# Mutating a minibinder against an ArpU family transcriptional regulator

The target was an ArpU family transcriptional regulator from Bacillales.

Target sequence: MQDLLVNIDGKATQDAVEDTLRQYRTYMLTTHEEMMPSITAKYTLEMPNYSNIKQSSVENAAVKMADFKQEYLRFLKWFNRGFCKLSKIERQIIFMAYLEVEPMYNYEIYTEMRMSESKYYRIRRRALYKLAIGLGIEVYEHEGVKE

Starting binder sequence: DKEKDEMILTLHSRLISLLKLPMFSKKLRVERGAFTFDLMQEVIDAESDEDVDFDEVDERYDDFEKEIKEKAAEEKAEAEAAQ

Backbone model:
Amino acid sequence: MQDLLVNIDGKATQDAVEDTLRQYRTYMLTTHEEMMPSITAKYTLEMPNYSNIKQSSVENAAVKMADFKQEYLRFLKWFNRGFCKLSKIERQIIFMAYLEVEPMYNYEIYTEMRMSESKYYRIRRRALYKLAIGLGIEVYEHEGVKE
Amino acid sequence: DKEKDEMILTLHSRLISLLKLPMFSKKLRVERGAFTFDLMQEVIDAESDEDVDFDEVDERYDDFEKEIKEKAAEEKAEAEAAQ
């Protein structure tokens, strides 16, 4: 049996999707309040009036802002496509556990959803795994040369 | 194309605003978020601007938000009456 065929590293894959969820949440919260307003203010209010390069500096700032919006939109579409492949209950669990401004403790989540602890963790693990595959960030394992 | 992209950005901006709103019930806030993700995906999945009724998308969001606000008001009133 070849060690490179379809061996997904479950632990590494879960770590990867949890990191992506934290990055998505952080990016959303900081890009809207601290990054985009600050970048816009810096390019529109703090830009000095350069006699020789004023027009190119303004055009560069406008292009840079357009590039950020386009990359932001591409990122949103990518994440949303993976996230919406989950079932509604799976999306609710991931939303409460990772995306809320104040993420809920696991016991609060399974109490809120009126499910047992063991059922909750089973669904949560499956949701993370499905999300990782839907985003195309699953981590593959192969037996190293050391072995 | 452009109209789909602007709607996606608008819906996502509403999601960010929702994440920062204080609400009586976290469950209801999560329901608004989940609905918003689903609505965004319908716009994303459409093949062109012509396949999307943007006024209907806005109305569906507004109707859902009214429903959630009514549920939140009911939960608040019930909690106050219990005291």

Every structure and binding outcome here was computed, and none was measured.

## Asp38Pro

Asp38, in the binder's second helix, formed a salt bridge with the target's Arg91. Replacing it with proline was predicted to be severely damaging, so the starting design remained the current lead. The variant could not be placed reliably on the target, probably because proline both removes the charge and disrupts helices.

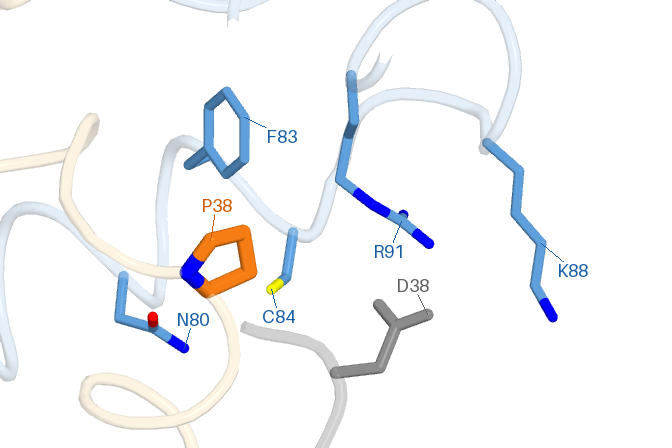
Asp38Pro overlaid on the earlier pose, with the old side chain gray, the new one orange, and target residues including Lys88 and Arg91 blue. In every panel, a dashed line is a polar contact in that particular model; the discussion ignores those that don't recur across predictions.

## Leu15Phe

In the binder's first helix, Leu15 rested against the target's Phe95. Phenylalanine came out ahead in the prediction, and this variant became the current lead. Phe15 kept the same partner, while binder Val30 lost contact with target Phe95, and binder Phe37 with target Leu99. An aromatic ring may simply fit better against another ring.

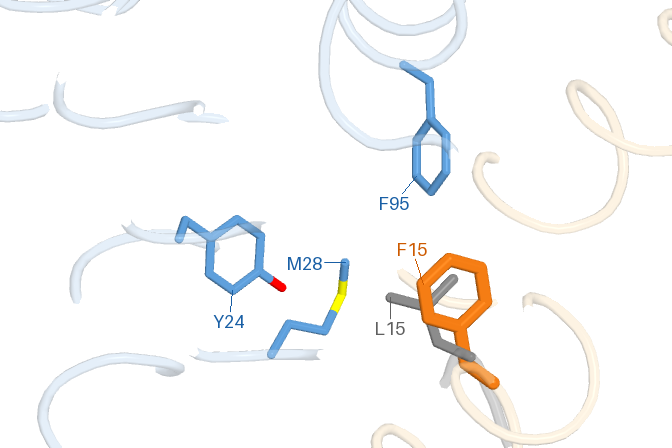
Leu15Phe beside target residues Tyr24, Met28 and Phe95.

## Asp5Val and Ser13Tyr

Both mutations fell in the first helix, where Asp5 touched target Leu73 and paired with target Lys77, and Ser13 hydrogen-bonded to target His32. The variant badly underperformed in silico and was dropped. No dependable binding arrangement emerged. Losing the Asp5 salt bridge was a plausible cause, though neither mutation was tried alone.

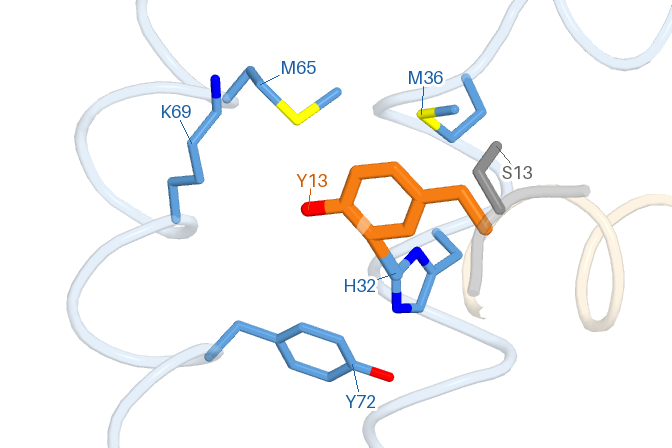
Ser13Tyr with target residues including His32, Met36 and Tyr72.

## Ile16Leu and Gln41Arg

Ile16, in the first helix, lay against the target's Met28 and His32. Gln41, in the second, hydrogen-bonded to target Asn80 and touched target Arg81 and Cys84. The pair came out behind in the prediction and was set aside.

Leu16 retained only Met28, which binder Leu19 no longer reached. Arg41 hydrogen-bonded to the Cys84 backbone but sat near target Arg91. Charge repulsion, looser packing or both may have been responsible.

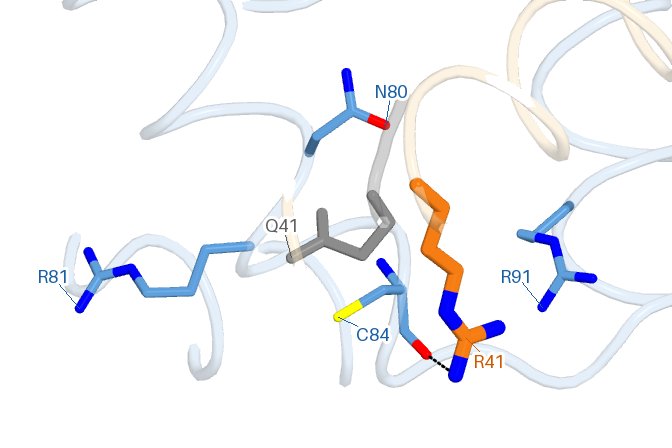
Gln41Arg among target residues Asn80, Arg81, Cys84 and Arg91.

## Ala34Asp

Ala34, in the binder's second helix, had no consistent partner on the target. Aspartate was predicted to be advantageous and joined the current lead. It formed a salt bridge with target Arg91, suggesting that extra negative charge beside this basic patch helped, at least in this version of the binder.

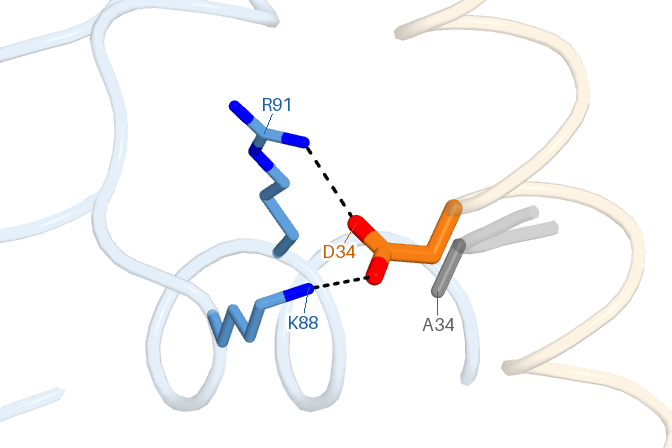
Ala34Asp next to the target's Lys88 and Arg91.

## Ser13Phe

In the current lead, binder Ser13 now made no lasting target contact. Phenylalanine was predicted to be harmless but no improvement, and was not kept. Its ring reached the target's Met35, Met36 and Tyr72. Binder His12 also gained packing against Tyr72, but binder Leu9 lost it, and His12 gave up its hydrogen bond to target Tyr24. The gains and losses may have cancelled.

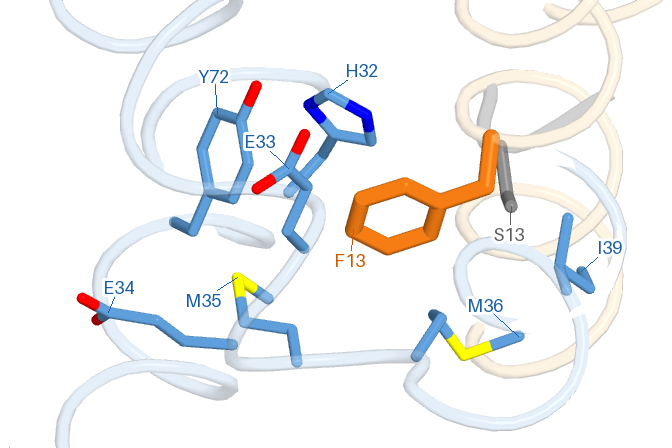
Ser13Phe with target residues including Met35, Met36 and Tyr72.

## His12Gln and Ala73Glu

His12, in the binder's first helix, hydrogen-bonded to the target's Tyr24 and Tyr72 and touched its Met28 and Leu76. Ala73, in the third helix, had no regular target contact. The variant outperformed the current lead in silico and replaced it.

Gln12 kept the Tyr24 bond and lay against target His32 and Leu76, and binder Ile8 gained contact with Leu76. Glu73 found no partner. A flexible amide may have suited this site better than a ring, but the two mutations' effects were not separated.

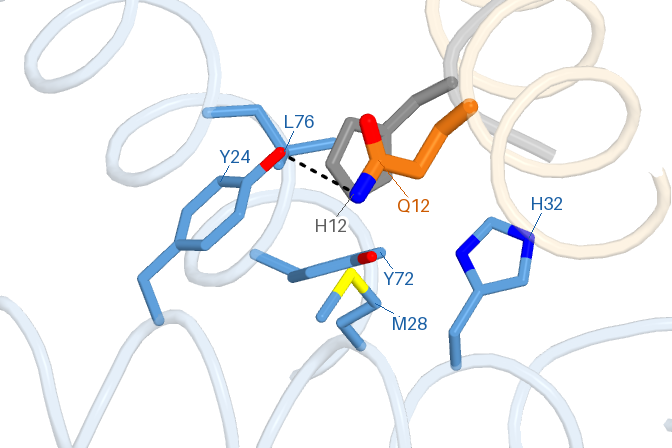
His12Gln among target residues Tyr24, Met28, His32, Tyr72 and Leu76.

## Arg29Lys and Gln41Glu

On the second helix, Arg29 formed a salt bridge with target Glu100, while Gln41 hydrogen-bonded to the target's Asn80 and Arg81 backbone. Changing both was predicted to be very harmful, and the current lead stood. The modelled complex was too uncertain to interpret. Glutamate cannot donate hydrogen bonds as glutamine does, and lysine might reach Glu100 less well, so either could have contributed.

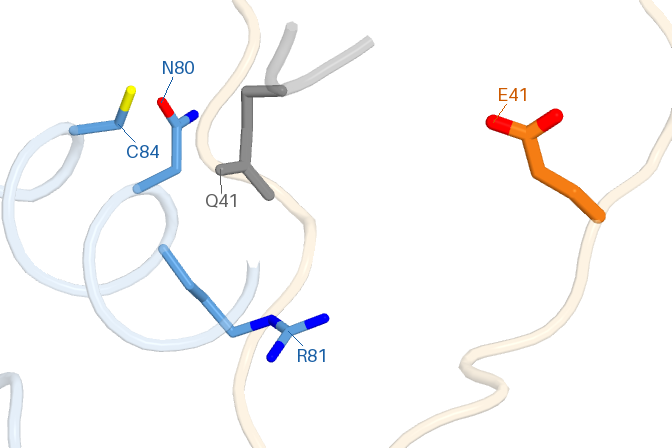
Gln41Glu superimposed on the earlier pose, with target Asn80, Arg81 and Cys84.

## Met40Lys and Gln41Phe

These second-helix neighbours shared the target's Asn80, Met40 through packing and Gln41 through a hydrogen bond. The variant fell far behind in the prediction and was discarded. It had no convincing placement on the target. Possible reasons were the loss of glutamine's hydrogen bonds and a new positive charge near an already basic target helix.

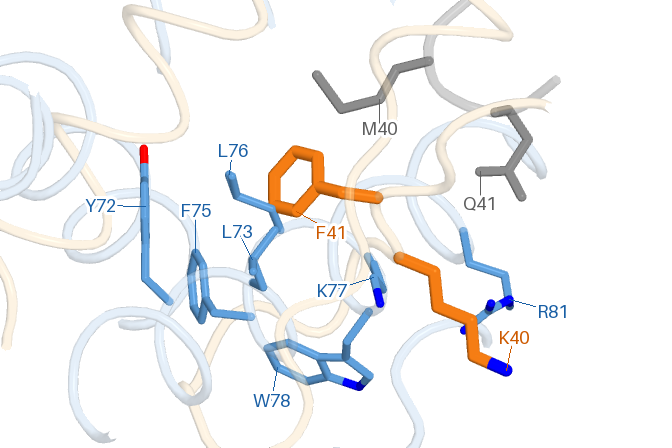
Met40Lys and Gln41Phe overlaid on the earlier pose, with target residues including Leu76, Lys77 and Arg81.

## Met23Gln

Met23 sat in the loop between the binder's first two helices, without a stable target contact. Glutamine was predicted to be tolerated, with no gain, and the current lead stayed. Gln23 did not engage the target either, which probably explained the tie.

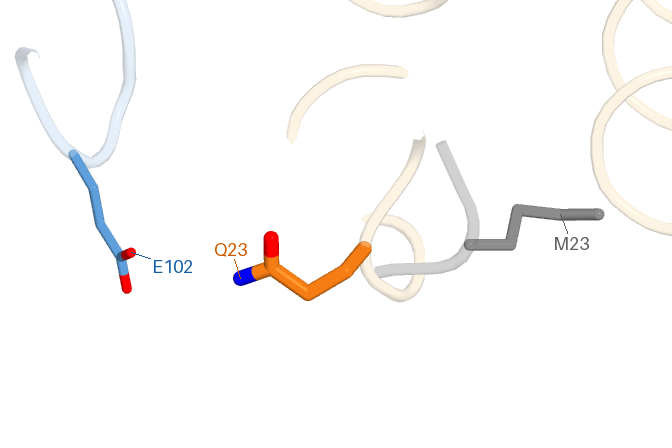
Met23Gln with the target's Glu102.

## Asp34Phe and Ile44Pro

By now, binder Asp34 only grazed the target's Lys88, Arg91 and Gln92. Farther along the second helix, Ile44 leaned on target Lys77 and Asn80. This pair was predicted to be highly damaging and was rejected. No trustworthy complex resulted. Proline may have distorted the helix, although phenylalanine also removed a charge that complemented the basic patch.

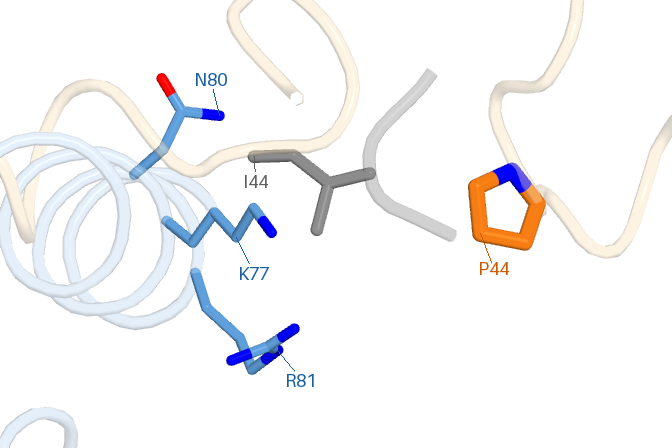
Ile44Pro laid onto the earlier pose, beside target Lys77, Asn80 and Arg81.

## Glu67Ala

Glu67, in the binder's third helix, had no persistent target partner. The alanine variant came out about level in the prediction and was not adopted. Ala67 likewise stayed out of contact, so the interface presumably had little to gain or lose.

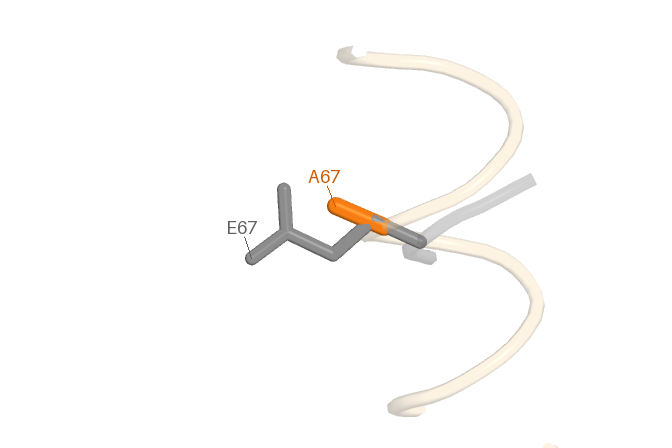
Glu67Ala, with no target residue near enough to draw.

## Asp5Lys and Phe37Trp

Binder Asp5 still touched target Leu73 and paired with target Lys77. Phe37, in the second helix, nestled against the target's Tyr24, Phe79 and Phe83, with a backbone hydrogen bond to its Asn80. The variant underperformed by a wide margin in silico and was abandoned.

The binder shifted, with Trp37 lying against target Asn80, Phe83, Cys84 and Arg91. Lys5 had no partner, and nearby binder residues Glu6 and Ile8 lost contacts, though its Gln12 and Lys20 gained some. Reversing the charge beside Lys77, enlarging the ring or both probably displaced the helices.

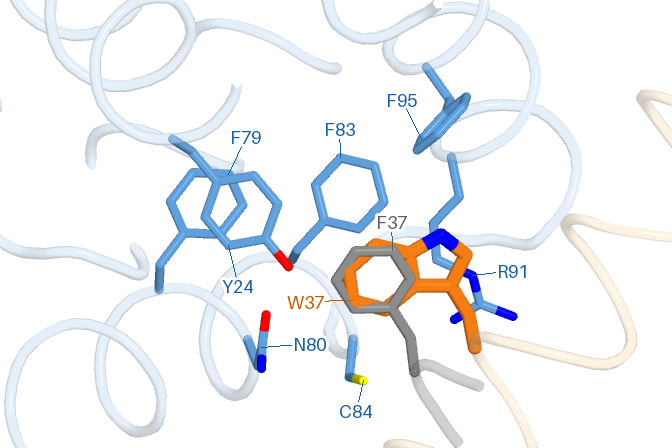
Phe37Trp with target residues including Tyr24, Phe79, Phe83 and Arg91.

## Glu6Asp and Asp34Arg

Glu6, in the first helix, formed a salt bridge with target Lys69, while binder Asp34 only brushed the patch around target Arg91. Together the mutations were predicted to be harmful, and neither was retained.

The binder sat differently, with Asp6 unpaired and Arg34 touching target Phe95 and forming salt bridges with target Glu100 and Glu112. The shorter acid may have fallen short of Lys69, and arginine may have drawn the binder toward acidic residues.

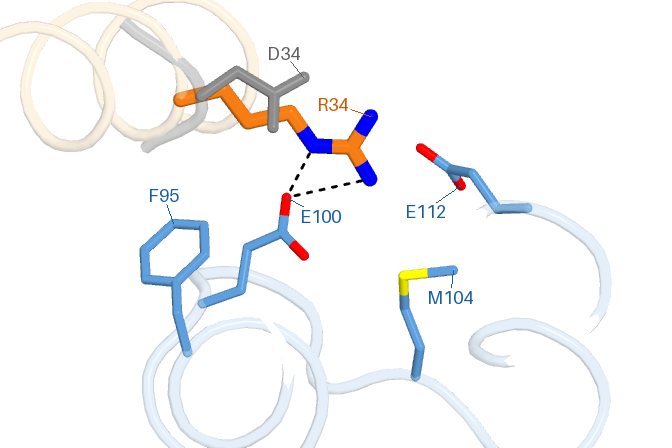
Asp34Arg with the old binder laid onto the new pose, near target Phe95, Glu100 and Glu112.

## Ser13Ala and Arg32Ile

In the current lead, binder Ser13 again hydrogen-bonded to target His32, and Arg32, in the second helix, paired with target Glu100. Replacing both was predicted to be helpful, making this variant the current lead.

Neither new side chain held a target contact. Elsewhere, binder Val30 regained target Phe95, and binder Asp34 gained hydrogen bonds to target Arg91 and Gln92, while the binder's Gln12, Leu19 and Phe37 lost some packing. A subtle resettling may have helped, but the contacts offered no clear explanation.

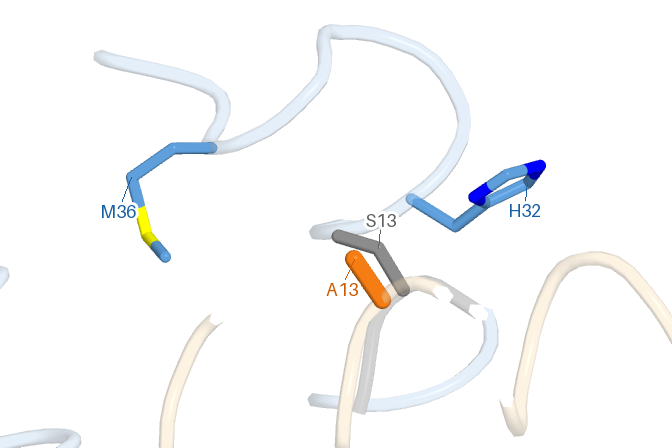
Ser13Ala beside the target's His32 and Met36.

## Ser17Ala and Asp34Ala

Ser17, in the first helix, had no regular partner, whereas binder Asp34 now held a salt bridge to target Arg91 alongside its new hydrogen bonds. The variant roughly matched the current lead in silico and was not carried forward.

Neither alanine engaged the target, but binder Phe37 recovered contact with target Phe79 and Leu99. That packing may have offset the lost polar bonds, and Asp34 appeared dispensable in this setting.

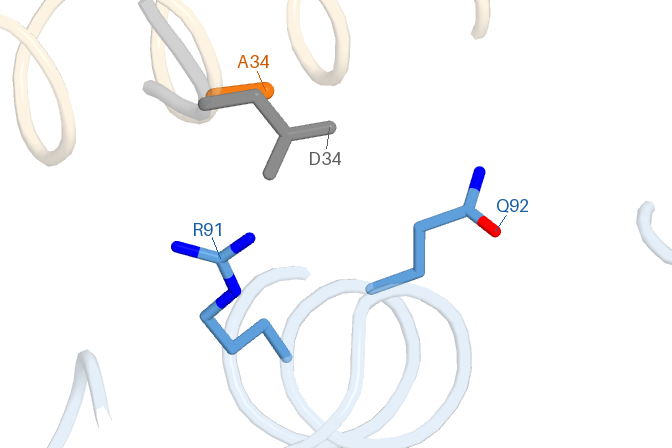
Asp34Ala with target residues Arg91 and Gln92.

## The final design

The best design overall came from the Ser13Ala and Arg32Ile variant, which also carried Leu15Phe, Ala34Asp, His12Gln and Ala73Glu. It finished far ahead of the starting binder in the prediction, with a confidently modelled interface.

Final binder sequence: DKEKDEMILTLQARFISLLKLPMFSKKLRVEIGDFTFDLMQEVIDAESDEDVDFDEVDERYDDFEKEIKEKAEEEKAEAEAAQ

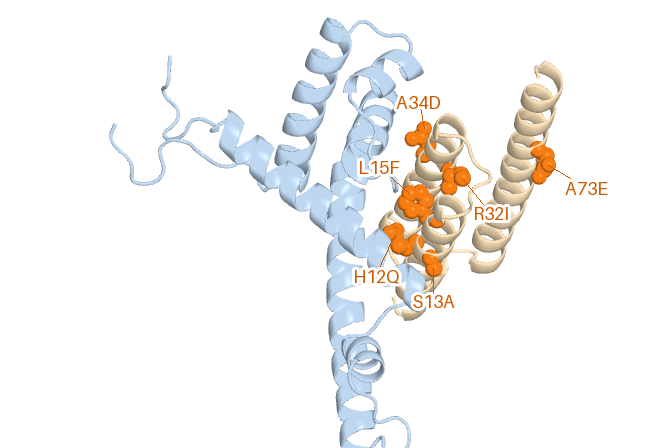
The final complex, with the target pale blue, the binder pale orange and side chains that differ from the start as orange spheres.

## What this target wants from a binder

The predictions favored a hydrophobic face on the binder's first two helices. Binder Ile8 and Leu9 covered target Leu73, Ile16 met target Met28, and Phe15, Leu19 and Val30 gathered around target Phe95, with phenylalanine preferred to leucine at position 15. Binder Phe37 lay against target Tyr24 and Phe83, and Met40 and Ile44 against target Asn80.

Neutral amides appeared to suit binder positions 12 and 41, bonding to the target's Tyr24 and Tyr72, and its Asn80 and Arg81, respectively. Complementary charges completed the interface: binder Asp5 with target Lys77, Glu6 with target Lys69, Arg29 with target Glu100, and Asp38 with target Lys88 and Arg91. An acid at binder position 34 helped initially but was later replaceable, and positions 13, 17, 23 and 67 each accepted a substitution.

The predictions argued against proline in the second helix. They also disfavored variants that replaced binder Asp5 or Gln41, enlarged Phe37 or put arginine at position 34, although each of those changes came with a second mutation that may have shared the blame.